Substitutions in an antibody Fv designed against an SCP2 domain-containing protein

The target was an SCP2 domain-containing protein from a Methanomicrobia archaeon: MYTLLKQLGIEAEEKGKQELEGPAKAIKTAFYRVLAPIVFNIQTETECYCYIFQKDGSVTLLTELDDKPDVTLIGPYEEVLYLLQTRDKERFEMAQRTRTIKIDTNTFQGSLAVTKLREMFL

The starting design, with its heavy (H:) and light (L:) chains each numbered sequentially, was: VH: EVQLVESGGDLVKPGGSLKLSCAASGFTFSDSVMSWVRQTPDKRLEWVATIMQDEDLKYYPDSVKGRFTISRDNAKNTLYLQMSSLKSEDSAMYYCARGWSEYLIFLEYWGQGTLVTVSA VL: DIVMTQSPSSLTVTAGEKVTMSCTSSQSLYRRHNELSYLTWYQQKPGQPPKVLIYWASDRASGVPDRFTGSGSGTDFTLTISSVQAEDLAVYYCQNSLTPIFTFGGGTKLELK

All structures and effects of substitutions were inferred from computer predictions, not measured.

1. The first trial made the substitution H:S101I in CDR-H3, where the serine had no consistent contact with the target. H:S101I made predicted binding weaker, so the starting design remained the current lead. The isoleucine only grazed V34 in a target helix (target residues carry no prefix). It probably buried too little surface to repay fitting a larger, branched side chain into the loop.

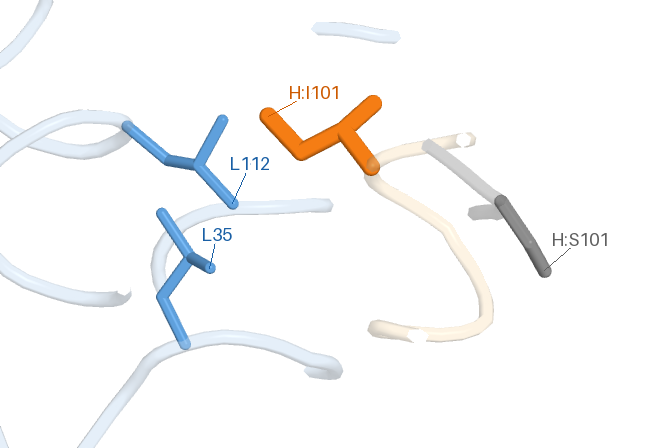
H:S101I is shown with the old side chain in gray, the new one in orange, and target residues L35 and L112 in blue. These views use one predicted model apiece and draw its polar contacts as dashes; some don't hold up in repeat predictions, and the text doesn't count them.

2. L:R31N replaced a CDR-L1 arginine that hydrogen-bonded to the backbone of P37 and formed a salt bridge with D70, both in target loops. In predicted binding, the current lead held a large advantage over L:R31N. The variant could not be placed reliably on the target. Asparagine is shorter than arginine and uncharged, so it probably could not tie these two sites together.

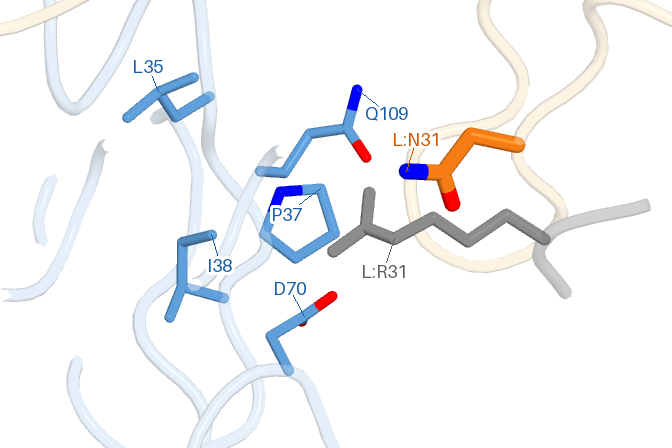
L:R31N is shown with target residues including P37, D70 and Q109.

3. L:P100K and L:F102R changed CDR-L3, where the proline rested against T107 and F108 and the phenylalanine also lay against F108. Relative to the current lead, the pair was predicted to disfavor complex formation, and it was dropped. No dependable binding geometry emerged. Positive charges around the nonpolar ring of F108 may have been costly, but this trial alone could not assign the loss to either substitution.

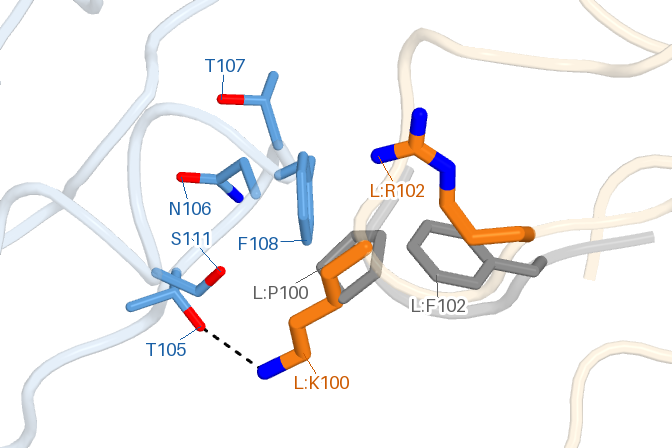
L:P100K and L:F102R are shown with target residues including T107 and F108.

4. H:Y103D put an acid in place of a CDR-H3 tyrosine that brushed K25, R33 and V34. Bearing this substitution, the binder was expected to bind with about the same strength, and the current lead was kept. The aspartate found no lasting partner, even among the basic residues K25 and R33. The tyrosine's glancing contacts had apparently contributed little.

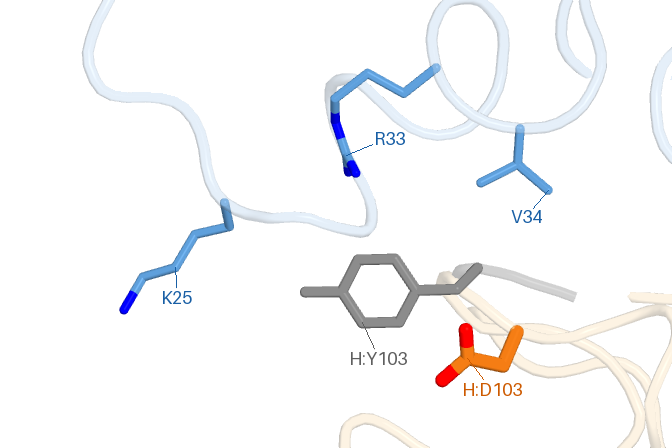
H:Y103D is shown with target residues K25, R33 and V34.

5. H:I105F and L:P100Y introduced aromatic rings into CDR-H3 and CDR-L3. The isoleucine had packed against F108 and Q109, and the proline against T107 and F108. Together the substitutions made predicted binding much weaker, and neither was kept. The modelled complex was too uncertain to reveal new contacts. Larger rings may have crowded the space around F108, or losing proline may have reshaped the light-chain loop.

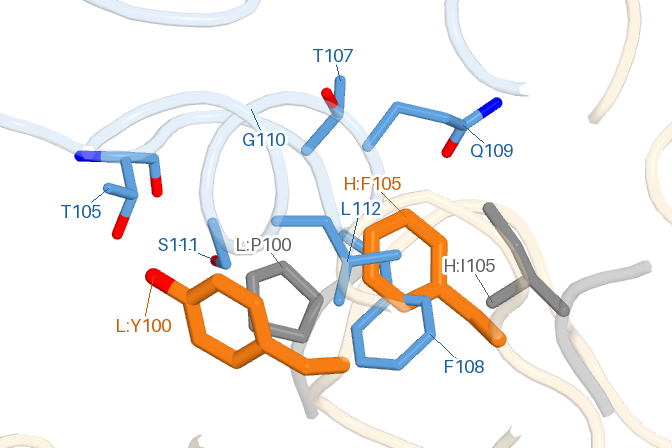
L:P100Y and H:I105F are laid onto the earlier design's pose, with target residues including T107, F108 and Q109.

6. L:S97N and L:P100M both lay in CDR-L3, where the serine lightly touched F108 and Q109 and the proline sat against T107 and F108. Between this variant and the current lead, computed binding favored the lead by a wide margin. The variant had no well-defined position on the target. Methionine is nonpolar but flexible, which hinted that hydrophobicity alone could not replace proline, although the asparagine may also have hurt.

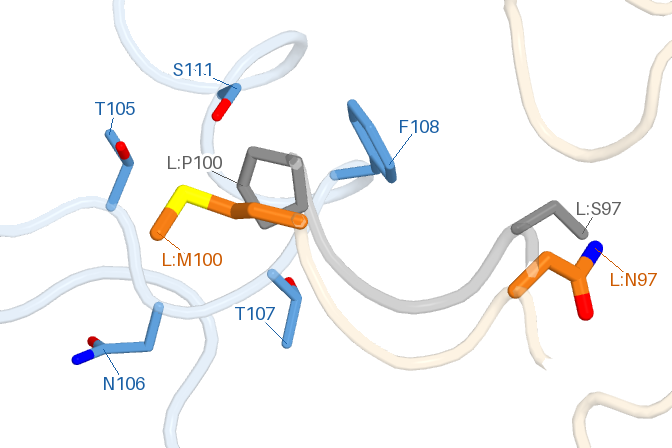
L:P100M and L:S97N are shown with target residues including T107, F108 and S111.

7. H:Q53R altered a CDR-H2 glutamine that just reached L112, while L:R32G removed a CDR-L1 arginine that formed salt bridges with D66 and D67. Relative to the current lead, the pair was predicted to disfavor complex formation strongly, and it was set aside. Its contacts could not be established. Losing the positive charge facing an acidic target loop was a plausible cause, but the two substitutions were not tested separately.

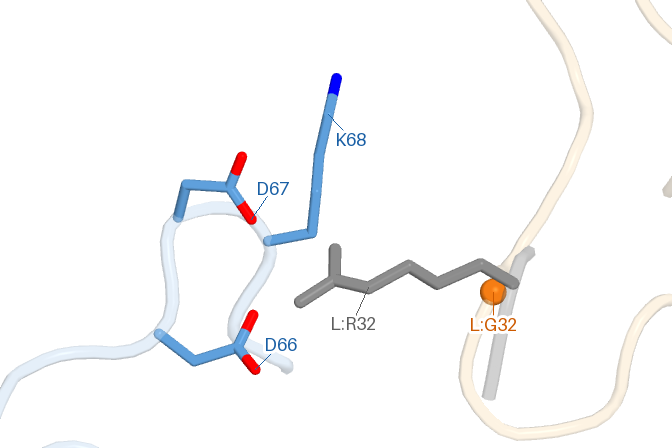
L:R32G is laid onto the earlier design's pose, with target residues D66, D67 and K68.

8. L:P100K was tried alone, again replacing the proline beside T107 and F108. Bearing this substitution, the binder was predicted to bind far less strongly, so the proline stayed. No trustworthy arrangement of the complex was found, but here a single position was responsible. Proline restricts the backbone and offers a compact nonpolar surface, a combination that lysine, methionine and tyrosine all lack, which could explain why every variant at this site fared poorly. Why the loss was smaller alongside L:F102R in trial 3 remained unexplained.

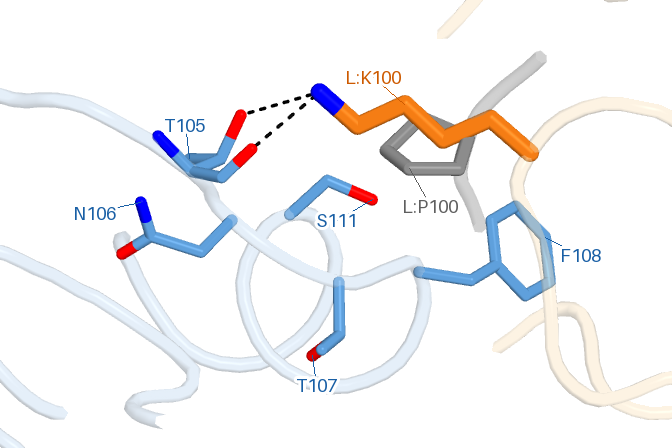
L:P100K is shown with target residues including N106, T107 and F108.

9. H:T50F enlarged a CDR-H2 threonine with no regular target contact, and L:L98I changed a CDR-L3 leucine whose backbone hydrogen-bonded to the backbone of F108. The pair made computed binding much weaker and was discarded. The prediction left the binding geometry unresolved. Isoleucine branches close to the main chain and might have disturbed that hydrogen bond, or the phenylalanine might have displaced neighboring binder residues.

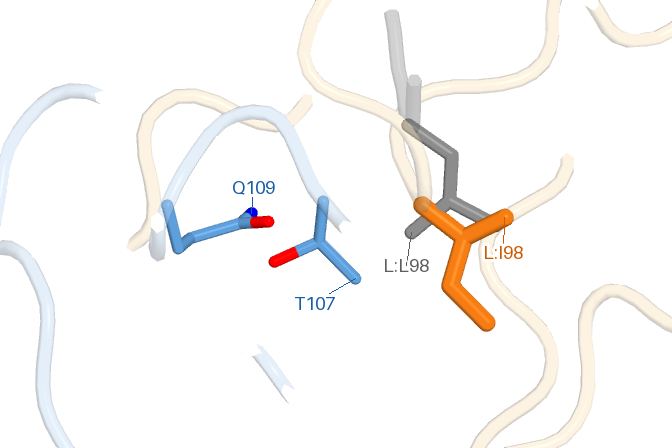
L:L98I is shown with target residues T107 and Q109.

10. L:L98Y replaced the same leucine, the backbone partner of F108, with tyrosine. In predicted binding against the current lead, the advantage went to the variant, which became the current lead. The tyrosine kept the backbone hydrogen bond and added packing against T107. Elsewhere, H:L104 came to rest on V34 and L:R32 on K68, while H:I105 lost its packing with F108. The flat ring probably helped by covering target surface that leucine had not reached.

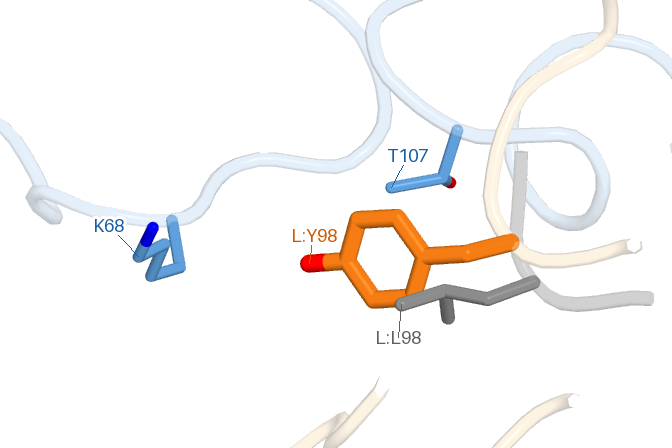
L:L98Y is shown with target residues K68 and T107.

11. H:Y103G was combined with L:R31N. In the current lead, the tyrosine had no persistent target contact, whereas the arginine engaged the P37 backbone, D70 and Q109. Relative to that lead, the pair was predicted to disfavor complex formation, and it was not adopted. The glycine only skimmed V34, and the asparagine scarcely reached D70. H:L104 lost its packing with V34, as did L:R32 and L:H33 with K68. Given trial 2, removal of the arginine was the likelier cause.

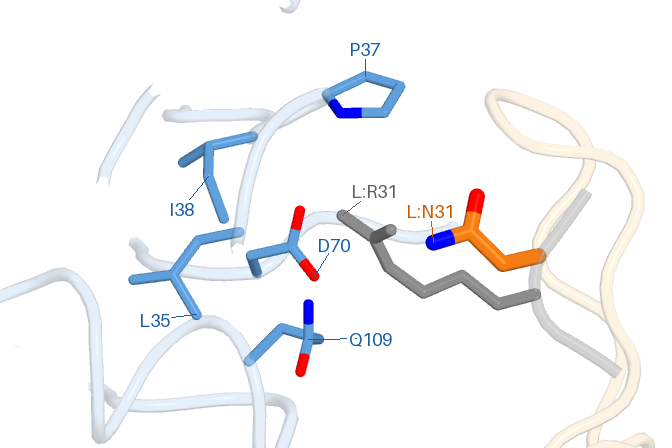
L:R31N is shown with target residues including P37, I38 and D70.

12. H:G99Y added a ring to a CDR-H3 position in faint contact with F108, and L:Y98I replaced the tyrosine that lay against T107 and bonded to the F108 backbone. Bearing both substitutions, the binder was expected to bind far less strongly, and the current lead stood. No reliable complex was obtained. Lost T107 packing or crowding near F108 could each have contributed. As in trial 9, isoleucine at this position came with a bulky heavy-chain substitution, so its own effect was unknown.

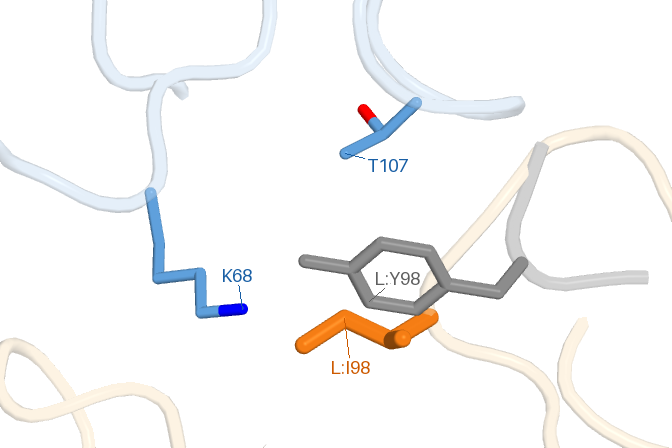
L:Y98I is shown with target residues K68 and T107.

13. L:F102R was tried alone, replacing the CDR-L3 phenylalanine that leaned on F108. It made predicted binding essentially no different, and the current lead was retained. The arginine still packed against F108, while L:N34 gained packing with P37 and H:L104 lost it with V34. Arginine's hydrocarbon stem and flat charged tip can both lie against an aromatic ring, which probably let it stand in for phenylalanine. This also pointed to L:P100K as the source of the loss in trial 3.

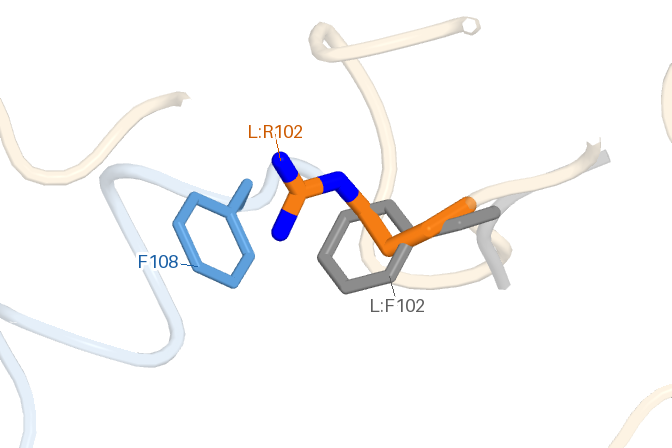
L:F102R is shown with target residue F108.

14. H:F106G in CDR-H3 was paired with L:F102R, replacing two phenylalanines that both pressed against F108. Set against the current lead, the variant had the advantage in computed binding, and both substitutions were carried forward. The arginine maintained packing with F108, while the glycine had no stable target contact. Since L:F102R alone had tied, the gain appeared to need H:F106G, by itself or in combination. Removing the ring may have made room for the arginine or relaxed CDR-H3, but the contacts did not establish why it helped.

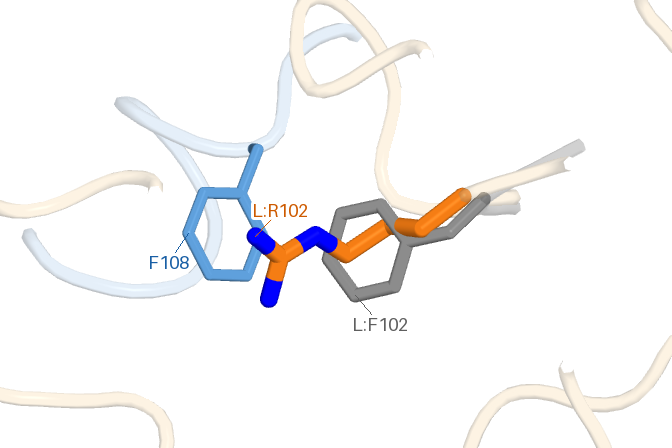
L:F102R is shown beside F108 of the target.

15. H:Y103G and H:L104R changed neighbors in CDR-H3. The tyrosine lacked a consistent target contact, while the leucine lay on a nonpolar helical patch formed by V34, L35 and L112. Relative to the current lead, the pair was predicted to favor complex formation, and both substitutions were kept. The glycine merely brushed V34 and the arginine had no lasting target partner, so the contacts did not explain the gain. A change in the loop's preferred shape was possible, but neither substitution could be credited alone.

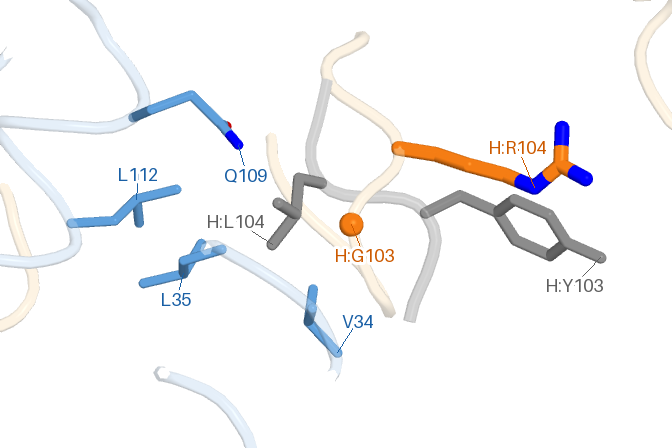
H:L104R and H:Y103G are shown with target residues V34, L35, Q109 and L112.

The best design came from trial 15 and carried H:Y103G, H:L104R, H:F106G, L:L98Y and L:F102R. Its interface was modelled with confidence, and its predicted binding was far stronger than that of the starting design. Its sequence was: VH: EVQLVESGGDLVKPGGSLKLSCAASGFTFSDSVMSWVRQTPDKRLEWVATIMQDEDLKYYPDSVKGRFTISRDNAKNTLYLQMSSLKSEDSAMYYCARGWSEGRIGLEYWGQGTLVTVSA VL: DIVMTQSPSSLTVTAGEKVTMSCTSSQSLYRRHNELSYLTWYQQKPGQPPKVLIYWASDRASGVPDRFTGSGSGTDFTLTISSVQAEDLAVYYCQNSYTPIRTFGGGTKLELK

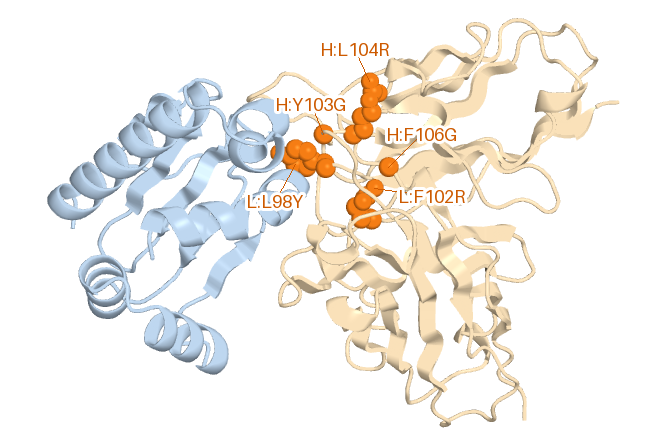
The whole final complex is shown with the target in pale blue, the binder in pale orange, and side chains that differ from the start as orange spheres.

The predictions favored a binder that surrounded target F108, here with H:V33, H:M52, H:I105, L:P100 and L:R102. In CDR-L3, they preferred compact, rigid proline at L:100, accepted phenylalanine or arginine at L:102, and rewarded a tyrosine at L:98 that covered T107 while preserving the backbone bond to F108. In CDR-L1, they favored long, positive side chains facing the target's acids, with L:R31 at D70 and L:R32 at D66 and D67, supported by a hydrogen bond from L:H33 to D66. The final model also placed H:W100 against V34 and L112, H:Y59 in a hydrogen bond with T105, and H:D54 in a salt bridge with R118, although these binder positions were never varied.

CDR-H3 offered room for change, with glycines at H:103 and H:106 and arginine at H:104 favored in the combinations tried. The predictions argued most directly against replacing L:P100, shortening and neutralizing L:R31, or putting isoleucine at H:101. On the less certain evidence of paired substitutions, they also discouraged removing L:R32, using isoleucine at L:98, and adding aromatic bulk at H:50, H:99 or H:105.